Fitting a nanobody to a plasmid stabilization system protein

A helical surface that mixes hydrophobic side chains with charged ones poses a chemical problem: a binder must cover the greasy patches without stranding the charges away from water or a partner. The site considered here, on the plasmid stabilization system protein from Collinsella, was such a surface. All structures and outcomes below were computed, and none was confirmed by experiment.

The target sequence was: MKRSRLPTTSRHVMAYKVIETDAVRDELVRTLDYLEFVLFESSFAKKLAGAYLEFLGNIKSFPAMCPEARDSRLRAAGYRKASLLGYVVLYLVKGDTVAVVHLFHQSQDYAQLV

The starting nanobody was: EVQLVESGGGLVQAGGSLRLSCAASGFTVSSAVMDWYRQAPGKQRVVVASINGSGGTAYSNSVKGRFTISRDNAKNTVYLQMNSLKPEDTAVYYCAASLFNTITLTVSDYWGQGTQVTVSS

Co-folded model of the target and the binder:
Amino acid sequence: MKRSRLPTTSRHVMAYKVIETDAVRDELVRTLDYLEFVLFESSFAKKLAGAYLEFLGNIKSFPAMCPEARDSRLRAAGYRKASLLGYVVLYLVKGDTVAVVHLFHQSQDYAQLV
Amino acid sequence: EVQLVESGGGLVQAGGSLRLSCAASGFTVSSAVMDWYRQAPGKQRVVVASINGSGGTAYSNSVKGRFTISRDNAKNTVYLQMNSLKPEDTAVYYCAASLFNTITLTVSDYWGQGTQVTVSS
């Protein structure tokens, strides 16, 4: 059994603690820098940053709002995905914590990179 | 200065309705994620409803179908329409805001002081 304790359905859940991994922060910054300084898409970079931050604000209250990952291995590991303006954010819900772990462009074969 | 002021709470009979208001200042509600939370006596504060900048909404299962969150951008105010109220809805209701800084890539949370809702059986 993967869980150390049975889940309790009677527990009222406050806002979830949202944790961003070093990986997702690095991926976000590199993506925004690439968009702004290589592609000269600074307006889109700002929109993507806003969408990402809004996602963090939403997920702390409603962590199951985004669908499970479609890849069978990622789904079995419990990954959920958010689609943000052509990017995919992968996250996990563990107890009262949401771990935001990766950001990839939707065209990447990200299932192999996780 | 960011401020959130809740109003519209009170005593209502089961089956009745109330509309809560959250007047915001110091930021634009359409640029934030706005939430309603509630805290029953002796219990933890829990989420009730959320509305994001694009107008997308989400609800806890306990209120889905009975409560509606909405926003009036001209008044910079968020509402919670509460219908078919039950004694279990008795709580202090809090408005909360998540504001975003796209330069620092950070989220800041703000809370109102709350408004009491009491549903009598």

Numbering runs sequentially along each chain and follows no antibody scheme. In the starting model, the binder's CDR3 lay across target L28, L32, A49, L53 and L56 and made polar contacts with R25 and K60. CDR1 and CDR2 met target E54, while CDR2 and the framework covered target S61 and F62. Each round made replacements in the incumbent, the best design up to that point.

Round 1 tried V33I/N52D, which greatly weakened the predicted association relative to the incumbent. Binder V33 and N52 had both rested against target E54, and the variant could not be placed reliably. An aspartate beside that glutamate may have been repelled, though the bulkier isoleucine could also have contributed.

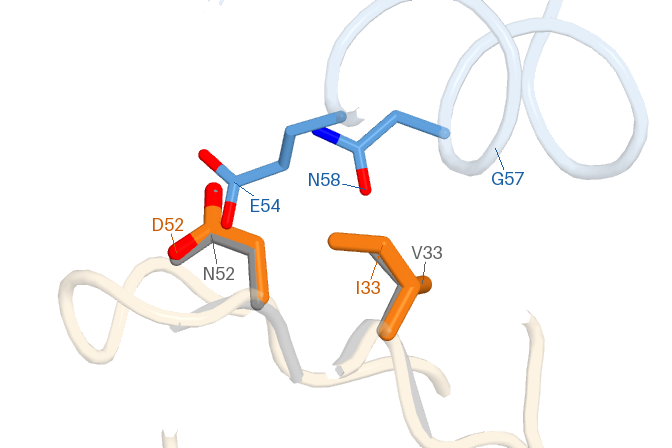
V33I/N52D overlaid on the earlier pose near target E54, G57 and N58, with old side chains gray, new ones orange and target residues blue. These views use one predicted model apiece and draw its polar contacts as dashes; the discussion ignores those that don't recur across predictions.

In round 2, predicted affinity for the F100I/T102W variant fell sharply. Binder F100 had covered target L53 and E54, and T102 had touched target A49. No dependable complex emerged. Tryptophan may have been too large for a threonine's space, but the two effects could not be separated.

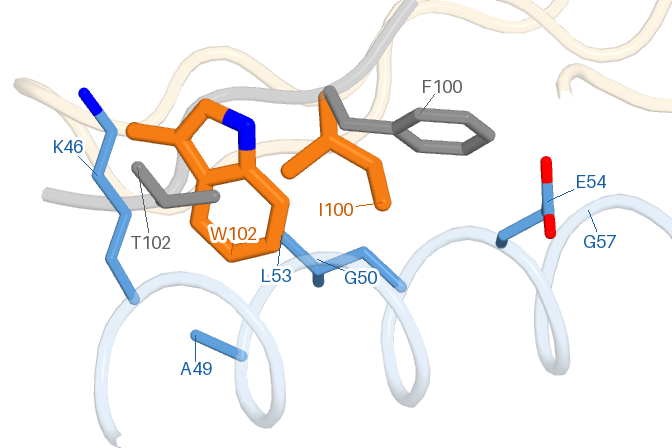
F100I/T102W overlaid on the earlier pose near target A49, L53 and E54.

Following V33T/G53S in round 3, computed affinity turned out much lower. Binder V33 had contacted target E54, as had G53 through a backbone hydrogen bond. The new side chains were both small and polar, and without a trustworthy pose the contacts did not explain so large a loss.

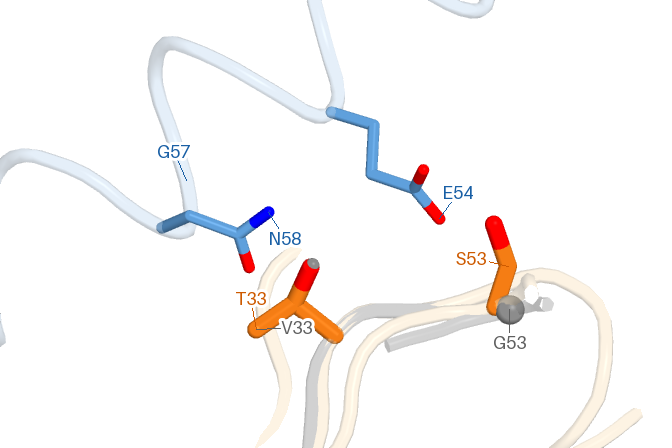
V33T/G53S overlaid on the earlier pose near target E54, G57 and N58.

Taken as a pair, D35L/S98D in round 4 appeared to disfavor predicted binding strongly. Binder D35 had only grazed target S61, while S98 had hydrogen-bonded to target K60. An aspartate might have paired with that lysine, yet the model found no convincing arrangement. The cost of burying a carboxylate was one possible reason, and leucine in a polar spot another.

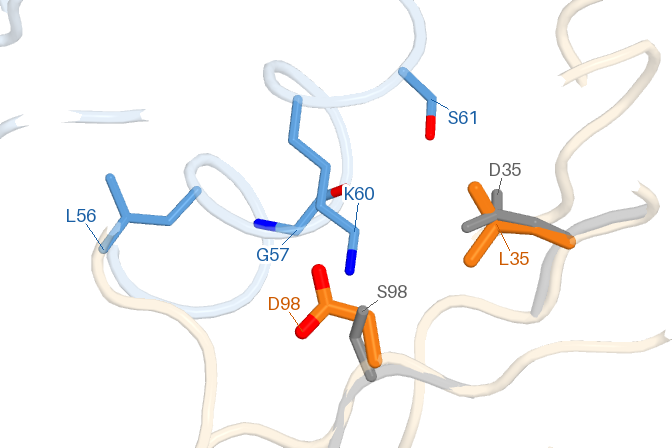
D35L/S98D overlaid on the earlier pose near target K60 and S61.

Round 5 introduced S98Y/L105F, which severely weakened the modelled association. Binder S98 had bonded to target K60, and L105 had nestled against target L28 and L32 while its backbone hydrogen-bonded to R25. The variant's placement was uncertain, perhaps because a rigid ring disturbed one of these sites.

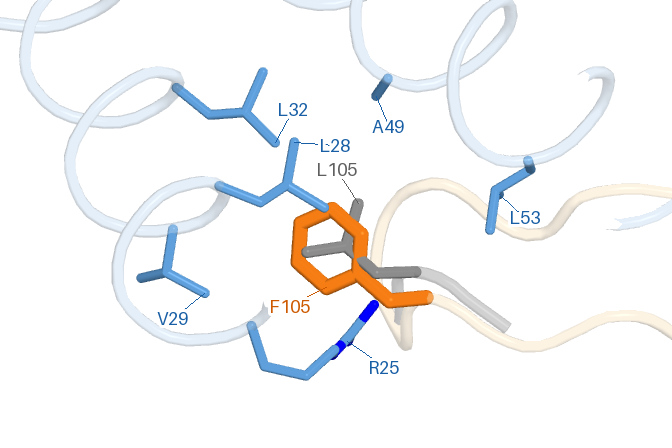
L105F with target R25, L28 and L32.

In round 6, predicted affinity for Y59L/S98Y stayed about the same, and the incumbent was kept. Binder position 59 only brushed target F62 with either side chain. Y98 lay against target K60 in place of the serine's hydrogen bond, and binder D109 lost its salt bridge to that lysine, so new packing may have offset lost polar contacts. Tolerance of tyrosine here also pointed to L105F as the likelier problem in round 5.

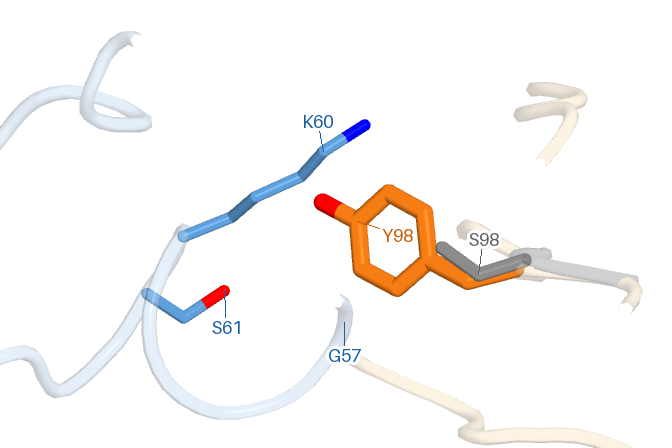
S98Y with target G57, K60 and S61.

After L105W/D109R in round 7, modelled affinity came out far lower. No reliable pose remained. Arginine removed the binder's acidic partner for target K60 and put like charges together, while tryptophan may have crowded target L28 and L32. Either could have accounted for the loss.

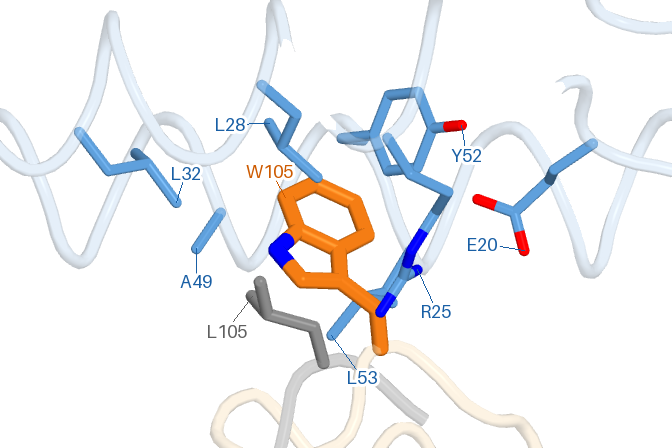
L105W overlaid on the earlier pose near target R25, L28 and L32.

Together, N101P/T102V in round 8 appeared highly unfavorable for predicted binding. Binder N101 had scarcely reached target L53, and T102 had sat against target A49. The variant's binding mode was unresolved. Proline restricts the backbone and might have reshaped CDR3, while valine removed a hydroxyl at nearly constant size.

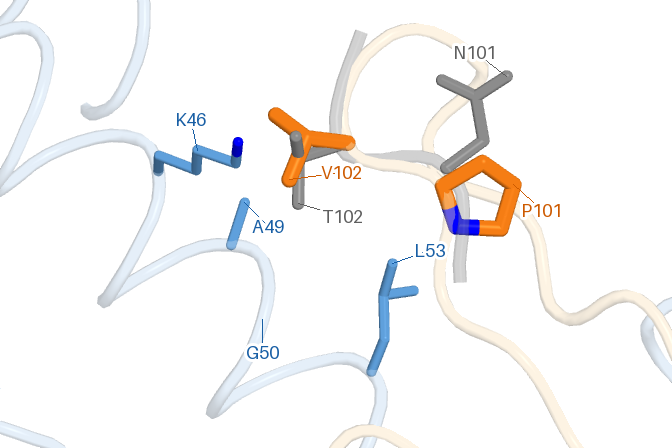
N101P/T102V with target A49, G50 and L53.

Round 9 tested V33R/T106S, which left the computed association much weaker than the incumbent's. Binder V33 had leaned on target E54, whereas T106 had made only glancing contact with target L53. Arginine offered a charge complementary to the glutamate, but no credible complex formed, possibly for lack of room at position 33.

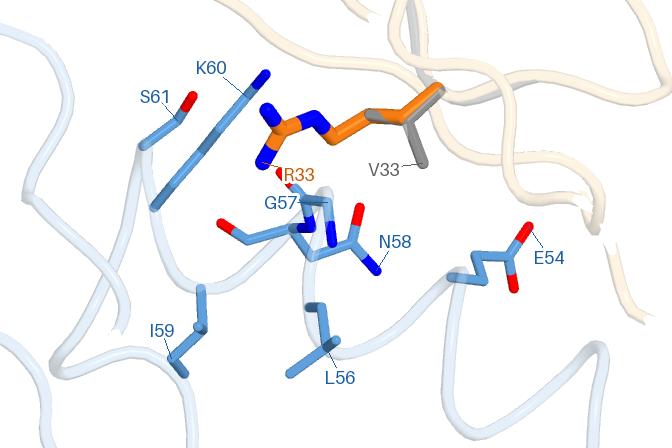
V33R overlaid on the earlier pose near target E54, G57 and N58.

In round 10, predicted affinity for V33Y/F100I dropped steeply. Both original binder residues had touched target E54, with F100 also reaching L53, and the variant had no settled pose. Every replacement of V33 had now accompanied a large loss, suggesting a close fit around valine, although none was tested alone.

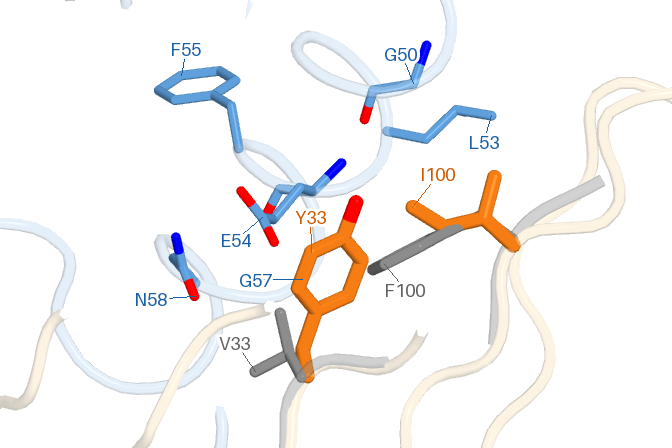
V33Y/F100I overlaid on the earlier pose near target L53, E54 and N58.

Following D35S/G53R in round 11, computed affinity turned out higher, and the variant became the incumbent. Binder R53 kept the glycine's backbone hydrogen bond to target E54 and added a salt bridge to it. It also lay against target G50 and E54 and hydrogen-bonded to the G50 backbone. Binder S35, like the aspartate before it, only skimmed target S61. The new contacts made arginine the likelier contributor, since its long chain could cover the helix while delivering a positive charge, but removing the acid at position 35 may also have helped.

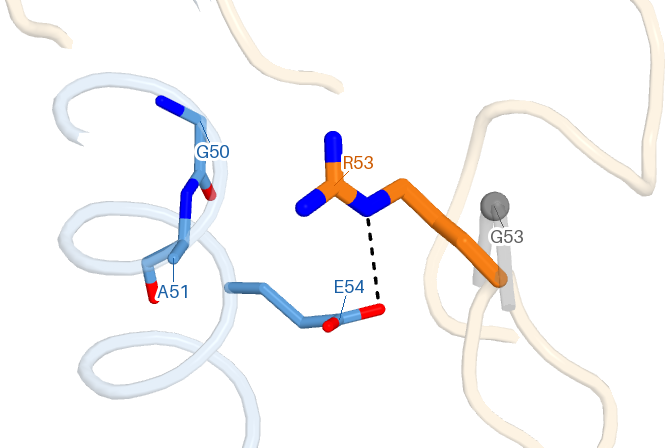
G53R with target G50, A51 and E54.

Taken together, A58Y/F100I in round 12 appeared to favor predicted binding, and both replacements were carried forward. Binder A58 had touched only target F62, whereas tyrosine reached M65 as well, an aromatic ring being a natural partner for phenylalanine and methionine. Binder I100 preserved the contacts with target L53 and E54. This suggested that the partners of F100I had driven the losses in rounds 2 and 10, though the background had since changed.

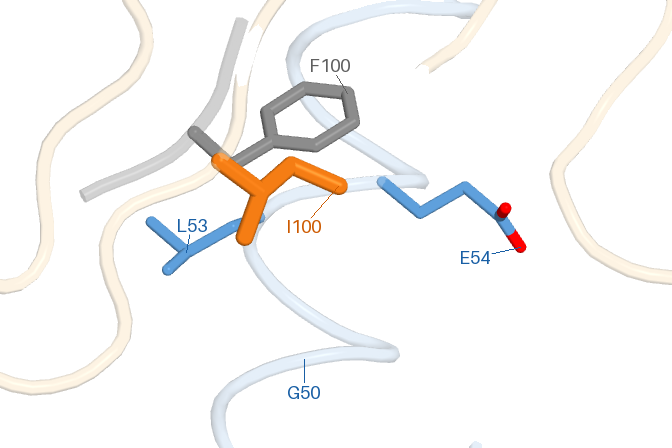
F100I with target G50, L53 and E54.

Round 13 made Y58D/T106S, which greatly weakened the predicted association relative to the incumbent. The model could no longer place the binder with confidence. Aspartate removed the ring covering target F62 and M65 and offered that hydrophobic patch a charge, a plausible cause. T106S, also present in round 9, could not be cleared.

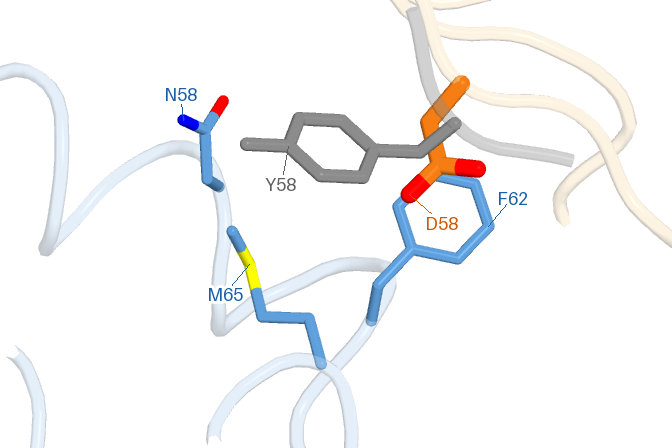
Y58D with target N58, F62 and M65.

In round 14, modelled affinity for R53Y/I100V went far down. The resulting pose was unreliable. Tyrosine could not reproduce the salt bridge from binder R53 to target E54, and valine offered target L53 less hydrocarbon than isoleucine had, so both may have mattered.

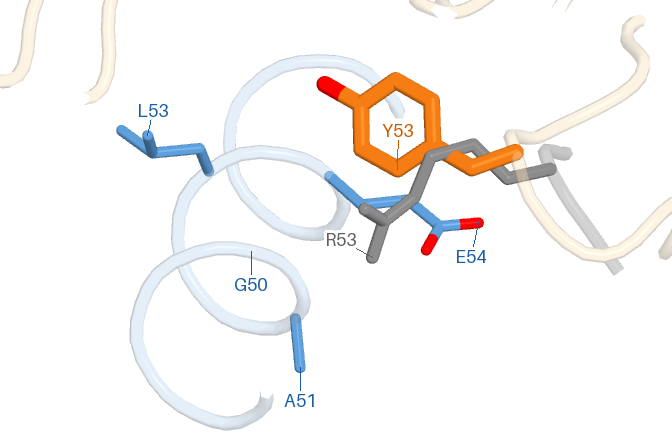
R53Y with target G50, L53 and E54.

After T102F/L105Y in round 15, predicted affinity proved much lower. Binder T102 had adjoined target A49, and L105 had met target L32 and R25. No well-defined complex was obtained. As with earlier aromatics at these positions, crowding against the helices was a reasonable inference.

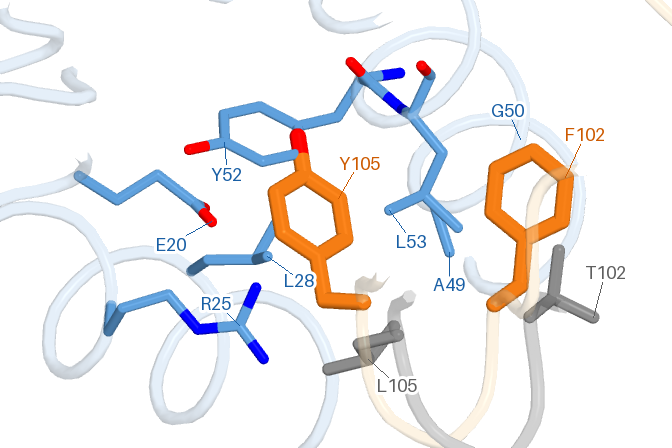
T102F/L105Y overlaid on the earlier pose near target R25, L28 and A49.

In combination, R53I/L105Y in round 16 appeared to disfavor computed binding heavily. The binder's position was again uncertain. Isoleucine lacked the charge and hydrogen-bond donors that arginine had presented to target E54 and G50, and tyrosine brought a polar ring to the leucine's place beside target L32.

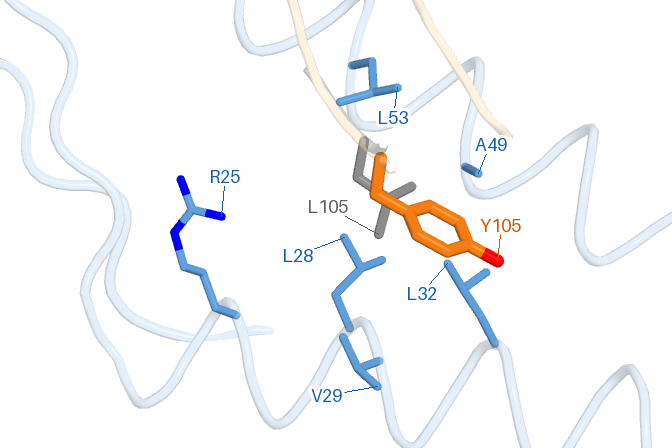
L105Y with target R25, L28 and L32.

Round 17 tried S98F/I100L, which strengthened the predicted association and gave a new incumbent. Binder F98 exchanged a hydrogen bond for packing against target K60, whose long hydrocarbon stem can support a ring, and L100 maintained contact with target L53 and E54. Elsewhere, binder S35 gained a hydrogen bond to target S61, binder Y37 gained packing on the same serine, and binder S50 came against target F62. Unlike in round 6, the salt bridge from binder D109 survived. A closer overall fit may have explained the gain, though neither replacement was isolated.

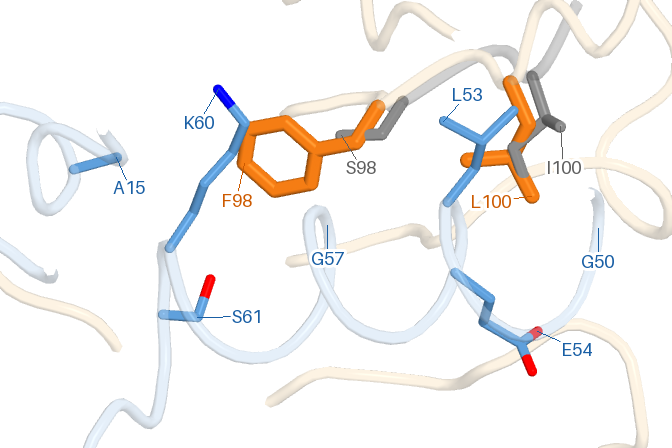
S98F/I100L with target L53, E54, K60 and S61.

The best design overall carried D35S/G53R/A58Y/S98F/F100L and was predicted to bind far better than the start.

Its sequence was: EVQLVESGGGLVQAGGSLRLSCAASGFTVSSAVMSWYRQAPGKQRVVVASINRSGGTYYSNSVKGRFTISRDNAKNTVYLQMNSLKPEDTAVYYCAAFLLNTITLTVSDYWGQGTQVTVSS

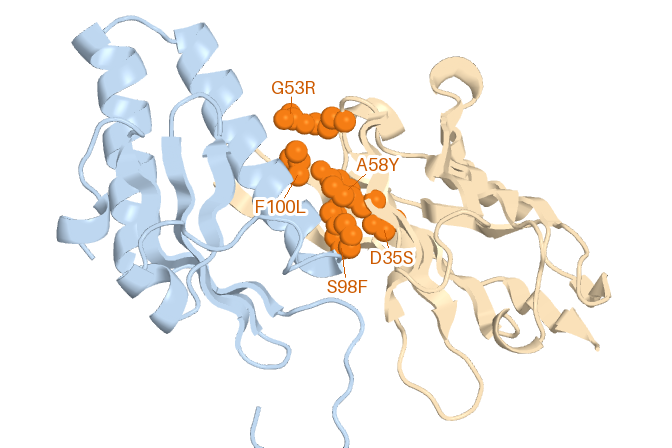
The whole final complex, with the target pale blue, the binder pale orange and side chains that differ from the start as orange spheres.

For this target, the predictions favored a binder that paired the charges and covered the hydrophobic surface around them. That meant arginine at binder position 53 for target E54, and aspartate at 109 for target K60. Rings suited binder position 58, with tyrosine over target F62 and M65, and position 98, with phenylalanine along target K60. Leucine served at binder positions 100 and 105, against target L53 and L32 respectively, while binder S35 and Y37 supplied hydrogen bonds to target S61.

The predictions also favored keeping binder V33 and T102. They disfavored variants with aromatics at binder positions 102 or 105, acids at 52, 58 or 98, proline at 101, a reversed charge at 109 or the loss of R53. Because the replacements came in pairs, each of these preferences remained an inference.